# Side-chain swaps in an antibody Fv against a DUF1778 domain-containing protein

The starting design is an antibody Fv modelled against a DUF1778 domain-containing protein. Its heavy chain (HC) lies along a target loop and a neighbouring helix, while its light chain (LC) mainly covers the adjoining strands. All structures and binding effects here are computed predictions, with no experimental measurements behind them.

Target sequence: MRTTKATLAVERLKTRTGNTRYAAVSMPGDLFYLTDRSSGTAEKLCAPLPPDEFVAFVNAIAPPAPRKASKLDVAFEEKIRNAKR

Starting design: VH: EVQLVESGGGLVQPGGSLRLSCAASGFTLSKYAMNWVRQAPGKGLEWVGQIYKYQNVITTHYAESVKGRFTISRDDSKNSLYLQMNSLKTEDTAVYYCARAPFNTQDGGDYWGQGTTVTVSS VL: DIVMTQTPLSLSVTPGQPASISCKSSQSLLDPPGVQSLNWVLQKPGQSPQRLIYEASKRDSGVPDRFSGSGSGTDFTLKISRVEAEDVGVYYCMQSLFGYTFGQGTKLEIK

This is the structural model for those sequences.
Amino acid sequence: MRTTKATLAVERLKTRTGNTRYAAVSMPGDLFYLTDRSSGTAEKLCAPLPPDEFVAFVNAIAPPAPRKASKLDVAFEEKIRNAKR
Amino acid sequence: EVQLVESGGGLVQPGGSLRLSCAASGFTLSKYAMNWVRQAPGKGLEWVGQIYKYQNVITTHYAESVKGRFTISRDDSKNSLYLQMNSLKTEDTAVYYCARAPFNTQDGGDYWGQGTTVTVSS
Amino acid sequence: DIVMTQTPLSLSVTPGQPASISCKSSQSLLDPPGVQSLNWVLQKPGQSPQRLIYEASKRDSGVPDRFSGSGSGTDFTLKISRVEAEDVGVYYCMQSLFGYTFGQGTKLEIK
Repeated sequence: MRTTKATLAVERLKTRTGNTRYAAVSMPGDLFYLTDRSSGTAEKLCAPLPPDEFVAFVNAIAPPAPRKASKLDVAFEEKIRNAKR
Repeated sequence: EVQLVESGGGLVQPGGSLRLSCAASGFTLSKYAMNWVRQAPGKGLEWVGQIYKYQNVITTHYAESVKGRFTISRDDSKNSLYLQMNSLKTEDTAVYYCARAPFNTQDGGDYWGQGTTVTVSS
Repeated sequence: DIVMTQTPLSLSVTPGQPASISCKSSQSLLDPPGVQSLNWVLQKPGQSPQRLIYEASKRDSGVPDRFSGSGSGTDFTLKISRVEAEDVGVYYCMQSLFGYTFGQGTKLEIK
């Protein structure tokens, strides 16, 4: 519940790229940065960003073609959104 | 043989504009986070901003003192970094350095240029 | 909004004697997974800045081993075990976690 839009953005990125090694890292002050562990070490891909800026950064990476979201992505996002919580 | 060479400094009146360049050689500029740092006469070092790229996403960050007035850009085909300075103030008088950092931005600048001097005076 | 505070701001040292510079940050500089985003930069008279220490304790190539960095979180120290004449200049601590923020600088002089 809580702050999940950063986690959701990263899960969508994993799905559209097929790269399961992306991760969001939480910092003090409600900040996030993105890492990629594909090379065996965590490569930091941005500076720490507030949630909206982090989501915008993640969404810009390898953007999907202009087509509707997969049913899996929609279902996953709804499960996260509906978790009470 | 990593080299960074700043240019474009000079004398300008308050309210004026100036564009600084930083020519990089010995490395591919787009693989690194690039920073502008300045030093007012007799003063310490002050960060101005940085630019980095991941895939096709280009990100810039600025110090509050220059936000809205300064713009960092780069031209990968020329392996060059730029600082556009608008609405200049006397407190912008400084030597301006470009500094390279590893992409992940956790480490400070490992190579620094020689600096270019900007004087904002009536 | 990270504030970096150095002490002392000026240091006069007899050649061959040790020197120690303290740096305190207003926030932890720990970057998960455990990197201390603290650097030490030297500016010798008339020269551009040069990095000496990164990640709190790692020396750059070519930096003599008489320079050592230590610390974690918010408290960091640079030590020079035996000061030499070539060590004169202004030493800055610098955080690199959120852009760069520099301490005020410590001017090292030979007595």

Numbering is sequential along each chain. Binder residues carry HC or LC, and unprefixed residues belong to the target.

HC Tyr52 hydrogen-bonds to the backbone of Ala47. HC Tyr54 hydrogen-bonds to Tyr22 and sits against Leu45, Phe57 and Ile61, with HC Val57 also on the helix. CDR-H3 meets Lys44 and Leu45. LC Asp31 forms a salt bridge with Lys44, and LC Pro32, LC Leu97 and LC Phe98 gather around Met27. Each round is compared with the reference, the best design up to that point.

## Round 1: HC N104D

Should the binder carry HC N104D, its predicted affinity falls sharply. The original CDR-H3 asparagine only grazes Lys44, and the variant cannot be placed reliably. A negative charge near Glu43 may be unwelcome, but no contacts confirm this.

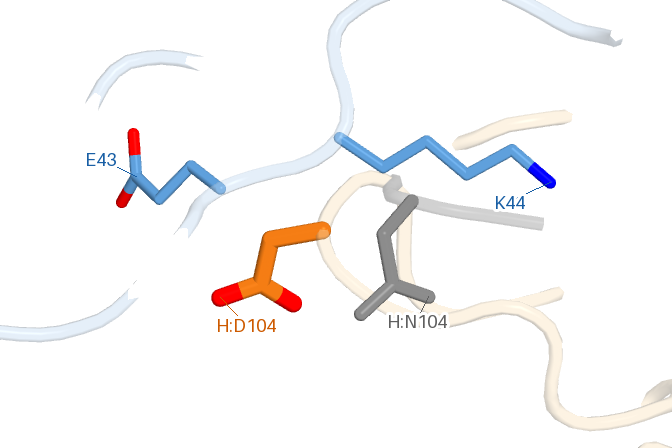
HC N104D is overlaid on the reference pose near Glu43 and Lys44, with the old side chain gray, the new one orange and target residues blue. These views use one predicted model apiece and draw its polar contacts as dashes; the text counts only contacts that most of the models share.

## Round 2: HC Q106F

HC Q106F is predicted to favor complex formation strongly and becomes the reference. Glutamine rests on Lys44, whereas phenylalanine reaches Cys46 as well. The ring probably offers a better nonpolar surface for the cysteine and the hydrocarbon part of the lysine.

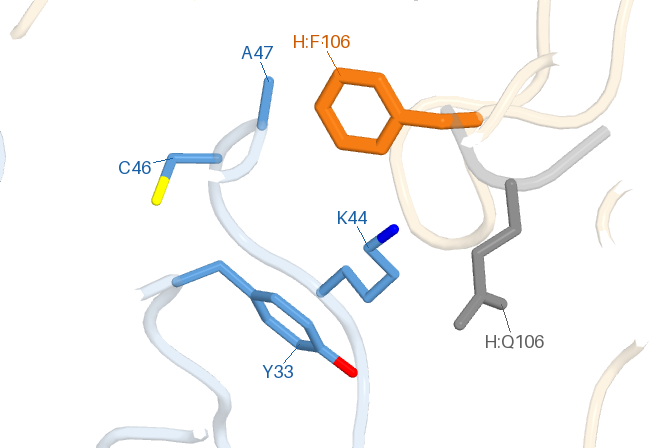
HC Q106F is shown with Tyr33, Lys44, Cys46 and Ala47.

## Round 3: HC Y54V and HC N104Y

With the reference as the baseline, HC Y54V plus HC N104Y greatly lowers predicted affinity. Valine keeps Leu45 but loses Phe57, Ile61 and the Tyr22 hydrogen bond, although HC Gln55 picks up Ile61. HC Tyr104 preserves the Glu43 contact and backbone hydrogen bond to Lys44 that asparagine makes in this reference. The contacts point toward the valine, but the pairing leaves the cause unproven.

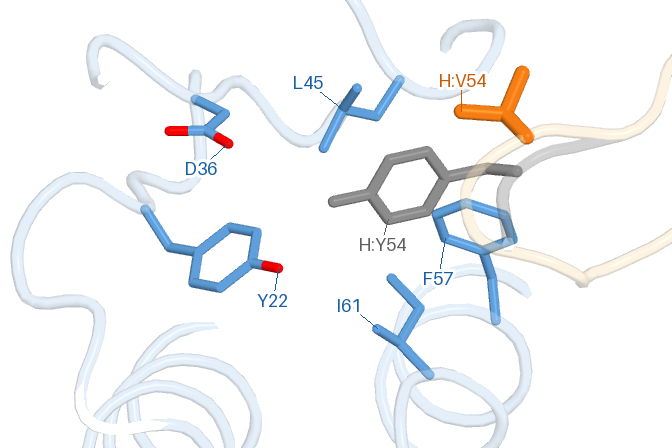
HC Y54V is shown with Tyr22, Leu45, Phe57 and Ile61.

## Round 4: LC P33L

Should the binder carry LC P33L, its modelled affinity rises, and the swap is carried forward. This CDR-L1 proline only brushes Tyr33, while leucine settles against Tyr33, Ala42 and Lys44. Its longer reach plausibly fills space between the target's strand and loop.

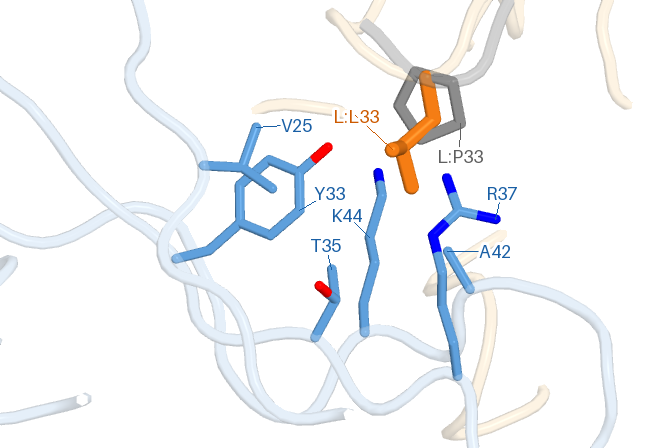
LC P33L is shown with Tyr33, Thr35, Ala42 and Lys44.

## Round 5: HC Y54H

HC Y54H is expected to disfavor complex formation. Histidine retains the Tyr22 hydrogen bond and touches Leu45 and Ile61, but loses Phe57. Elsewhere, HC Phe103 shifts from Leu45 to Glu43, and HC Asn56 gains hydrogen bonds to the backbone of Ala60 and Ala62. These polar gains apparently do not repay the lost hydrophobic contact.

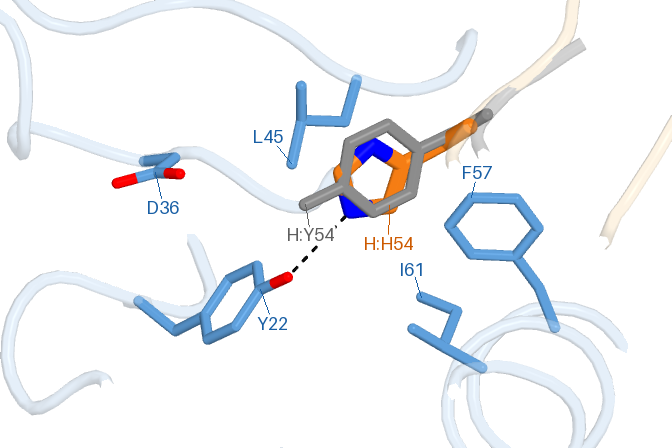
HC Y54H is shown with Tyr22, Leu45, Phe57 and Ile61.

## Round 6: HC Y54L

Against the reference, HC Y54L lowers predicted affinity substantially. No dependable pose emerges, so the new contacts are unknown. Leucine has neither a ring nor a group to bond with Tyr22, which suggests that hydrophobicity alone is insufficient here.

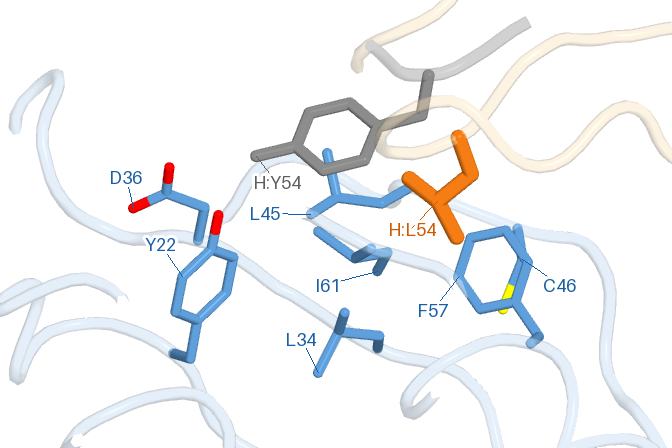
HC Y54L is overlaid on the reference pose near Tyr22, Leu45, Phe57 and Ile61.

## Round 7: LC P32T

Should the binder carry LC P32T, its computed affinity falls. Proline touches Val25 and Met27, but threonine keeps only Val25. LC Asp31 also loses its hydrogen bond to Tyr33, and LC Phe98 leaves Met27. Proline's rigid ring may help position its neighbours.

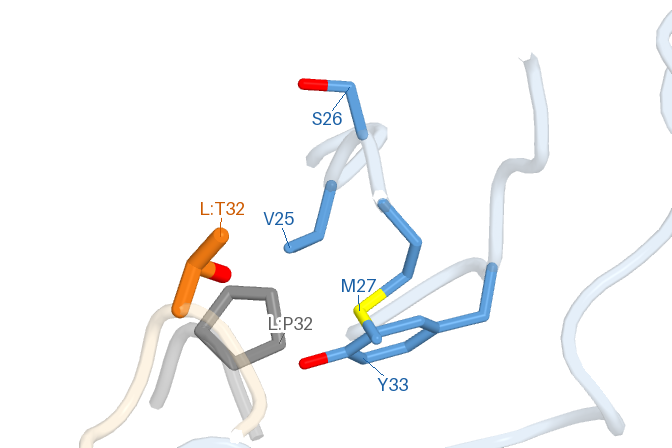
LC P32T is shown with Val25, Ser26, Met27 and Tyr33.

## Round 8: HC Y52F and HC F103M

Together, HC Y52F and HC F103M are predicted to disfavor complex formation. Without the hydroxyl, HC Phe52 stays on Cys46 but loses both the hydrogen bond and the packing at Ala47. Methionine only skims Lys44 and Leu45, where HC Phe103 rests firmly on Leu45. Either loss could explain the decline.

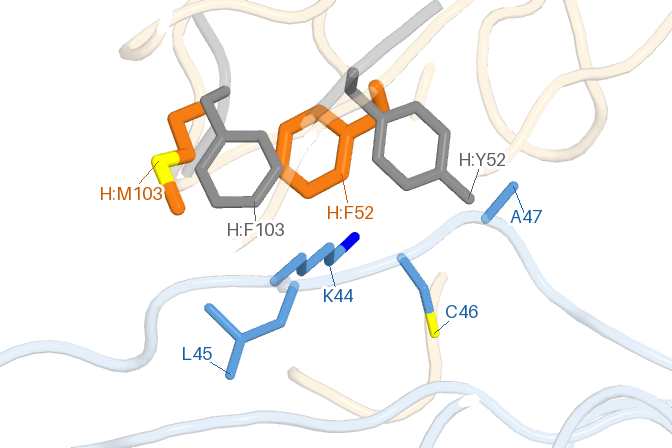
HC Y52F and HC F103M are shown with Lys44, Leu45, Cys46 and Ala47.

## Round 9: HC F106W

HC F106W keeps predicted affinity near the reference baseline, so phenylalanine stays. Tryptophan retains Lys44 and Cys46, reaches Ala47 and hydrogen-bonds to the Lys44 backbone. The extra contacts bring no clear benefit, perhaps because the smaller ring already supplies the useful packing.

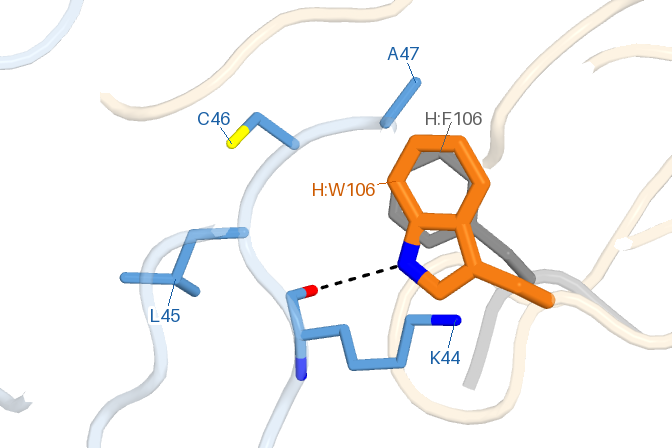
HC F106W is shown with Lys44, Leu45, Cys46 and Ala47.

## Round 10: LC F98W

Should the binder carry LC F98W, its predicted affinity holds roughly steady, and the reference stands. Tryptophan remains on Pro48 and hydrogen-bonds to its backbone, but gives up Met27 and Leu31. The gain and losses may cancel.

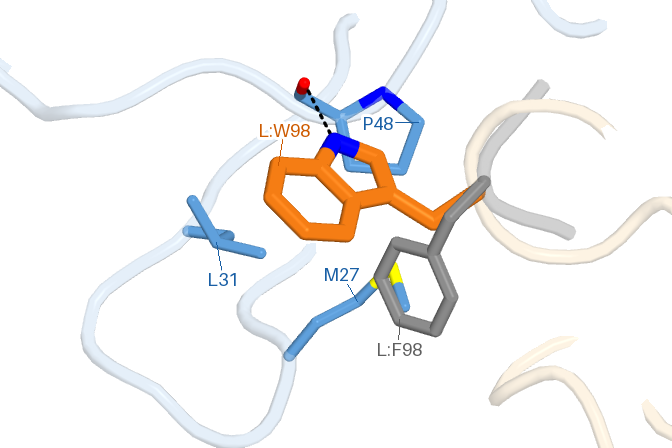
LC F98W is shown with Met27, Leu31 and Pro48.

## Round 11: HC G109F and LC G99L

HC G109F with LC G99L is expected to favor complex formation, and both enter the reference. Neither glycine contacts the target consistently, nor does the new phenylalanine, and the leucine merely grazes Ala47. The contacts do not explain the gain. Replacing glycines might stiffen the CDR3 loops, but neither swap can be credited alone.

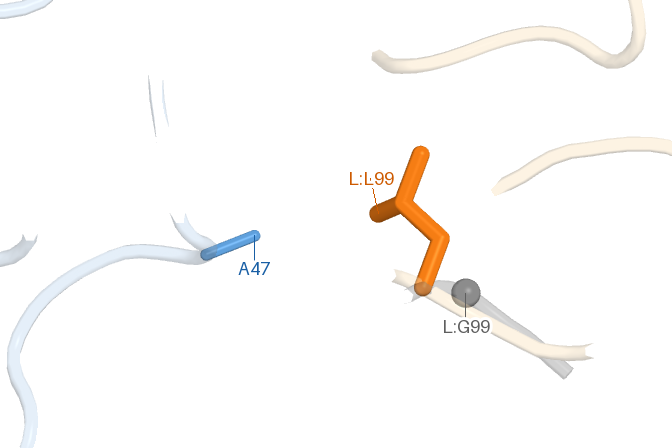
LC G99L is shown with Ala47.

## Round 12: LC F98V

Relative to the updated reference, LC F98V keeps computed affinity about level and is not retained. Valine holds Leu31 but loses Met27, suggesting that this position does not require an aromatic ring.

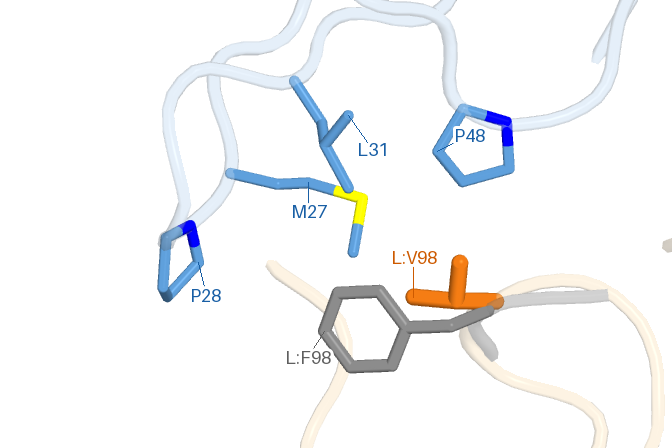
LC F98V is shown with Met27, Pro28, Leu31 and Pro48.

## Round 13: LC L97W

Should the binder carry LC L97W, its modelled affinity hardly moves, so leucine stays. Tryptophan keeps Met27 and adds Pro28, while LC Phe98 trades Met27 for Pro48. HC Phe106 gains Ala47, and LC Asp31 settles against Tyr33. This edge seems to accommodate bulk without rewarding it.

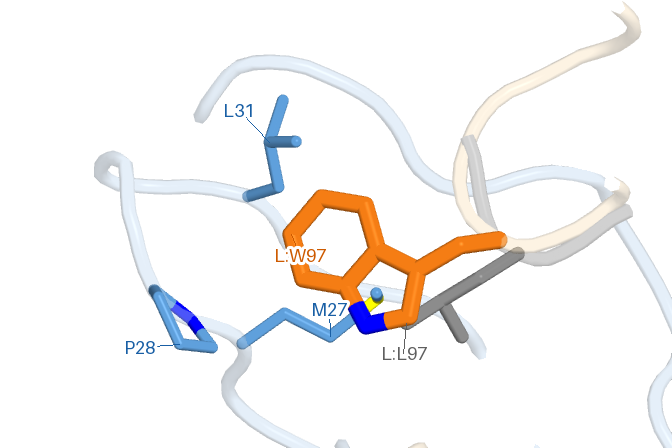
LC L97W is shown with Met27, Pro28 and Leu31.

## Round 14: HC Y52F and LC P32I

HC Y52F with LC P32I is predicted to disfavor complex formation strongly. The variant has no trustworthy pose. The swaps remove the hydroxyl that bonds to Ala47 and the proline lying on Val25 and Met27, so both chains may lose their grip, in unknown shares.

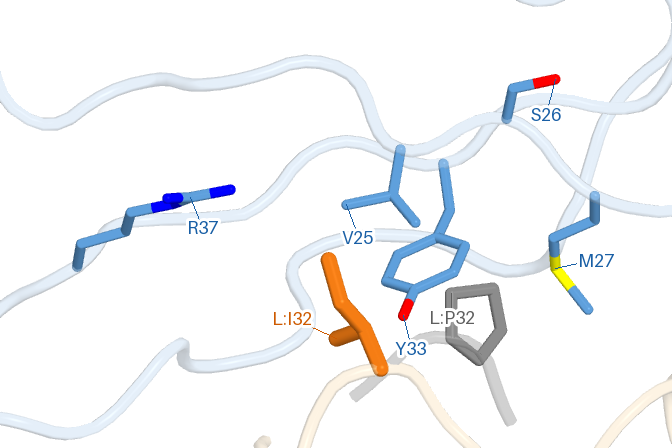
LC P32I is shown with Val25, Met27 and Tyr33.

## Round 15: HC Y52P and HC F103R

With the reference as the baseline, HC Y52P plus HC F103R lowers predicted affinity steeply. Proline loses Cys46 and Ala47, and arginine only brushes Glu43, Lys44 and Leu45. HC Tyr54 loses its Tyr22 bond and Leu45 contact, and HC Val57 leaves Ile61, suggesting wider disruption of CDR-H2. Gains elsewhere, including a hydrogen bond from HC Thr105 to the Lys44 backbone, do not appear to compensate.

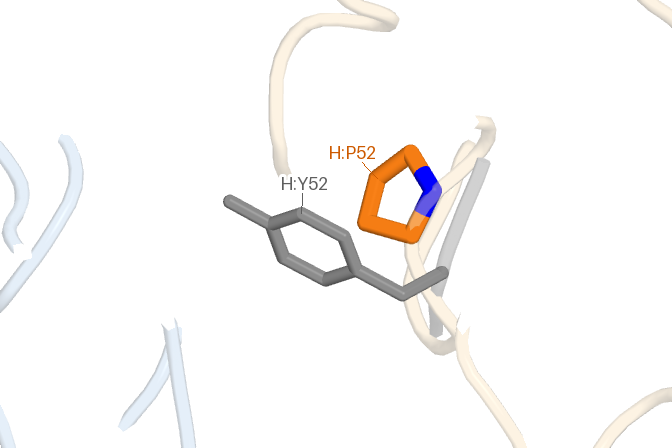
HC Y52P is shown with the old binder overlaid on the new pose and no target residue close enough to draw.

## Round 16: HC T59S

Should the binder carry HC T59S, its expected affinity holds about steady, and the reference is unchanged. Both side chains only graze Phe57, while HC Tyr54 adds packing against Tyr22. Threonine's methyl group seems dispensable.

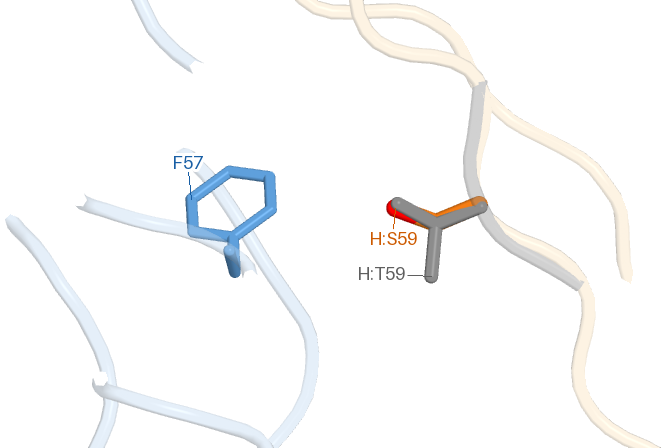
HC T59S is shown with Phe57.

## Round 17: HC F106R and LC L97I

HC F106R with LC L97I is computed to disfavor complex formation heavily. In the reference, the phenylalanine covers Lys44, Leu45 and Cys46, and the leucine touches Met27. Arginine could repel Lys44, but the variant's placement is uncertain and the isoleucine may also contribute.

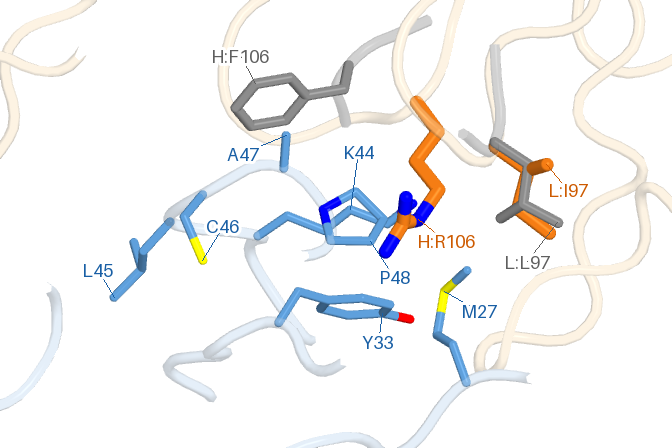
HC F106R and LC L97I are overlaid on the reference pose near Met27, Lys44, Leu45 and Cys46.

## Round 18: LC L99H

LC L99H keeps predicted affinity close to the reference baseline and is not adopted. Histidine loses the faint Ala47 contact, HC Phe106 gains contact there, and LC Phe98 moves from Met27 to Pro48. Direct contact from LC Leu99 therefore seems to matter little.

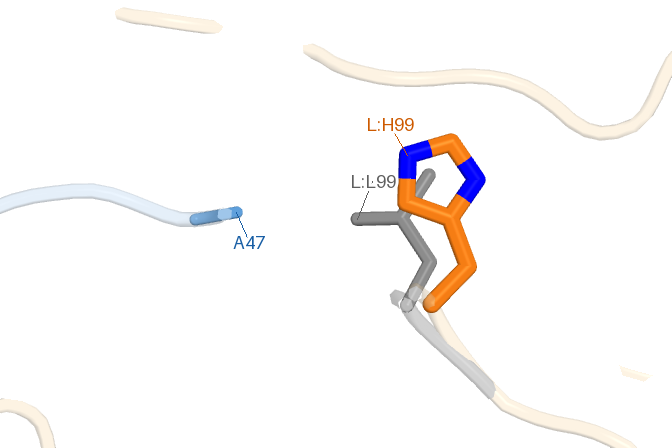
LC L99H is shown with Ala47.

## The design with HC Q106F, HC G109F, LC P33L and LC G99L

The best design carries these four swaps. It has a confidently modelled interface and ranks far above the start in predicted binding.

Final design: VH: EVQLVESGGGLVQPGGSLRLSCAASGFTLSKYAMNWVRQAPGKGLEWVGQIYKYQNVITTHYAESVKGRFTISRDDSKNSLYLQMNSLKTEDTAVYYCARAPFNTFDGFDYWGQGTTVTVSS VL: DIVMTQTPLSLSVTPGQPASISCKSSQSLLDPLGVQSLNWVLQKPGQSPQRLIYEASKRDSGVPDRFSGSGSGTDFTLKISRVEAEDVGVYYCMQSLFLYTFGQGTKLEIK

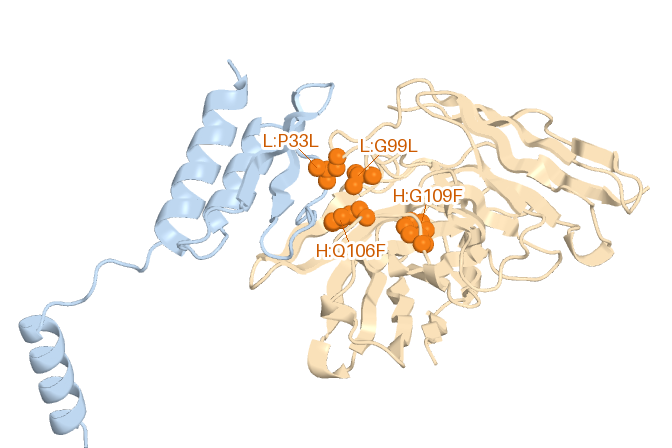
The whole final complex shows the target in pale blue, the binder in pale orange and side chains that differ from the start as orange spheres.

## What this target wants from a binder

The predictions favor nonpolar cover along the loop from Lys44 to Ala47, supported by specific hydrogen bonds. Phenylalanine or tryptophan suits HC 106, and leucine at LC 33 bridges that loop and Tyr33. At HC 54, tyrosine fares best of the residues tried, combining a bond to Tyr22 with contact on the helix. Proline is preferred at LC 32, against Val25 and Met27.

HC Tyr52 and HC Phe103 also look worth keeping, as does HC Phe109 combined with LC Leu99, though that evidence comes from paired swaps. HC Val57, HC His61 and LC Asp31 contribute contacts but remain untested. LC 97, LC 98, LC 99 and HC 59 tolerate the single swaps tried.

The predictions argue against smaller side chains at HC 54, threonine at LC 32 and aspartate at HC 104. Less certainly, they discourage removing the hydroxyl of HC Tyr52 or placing arginine at HC 103 or HC 106, near the target's Lys44.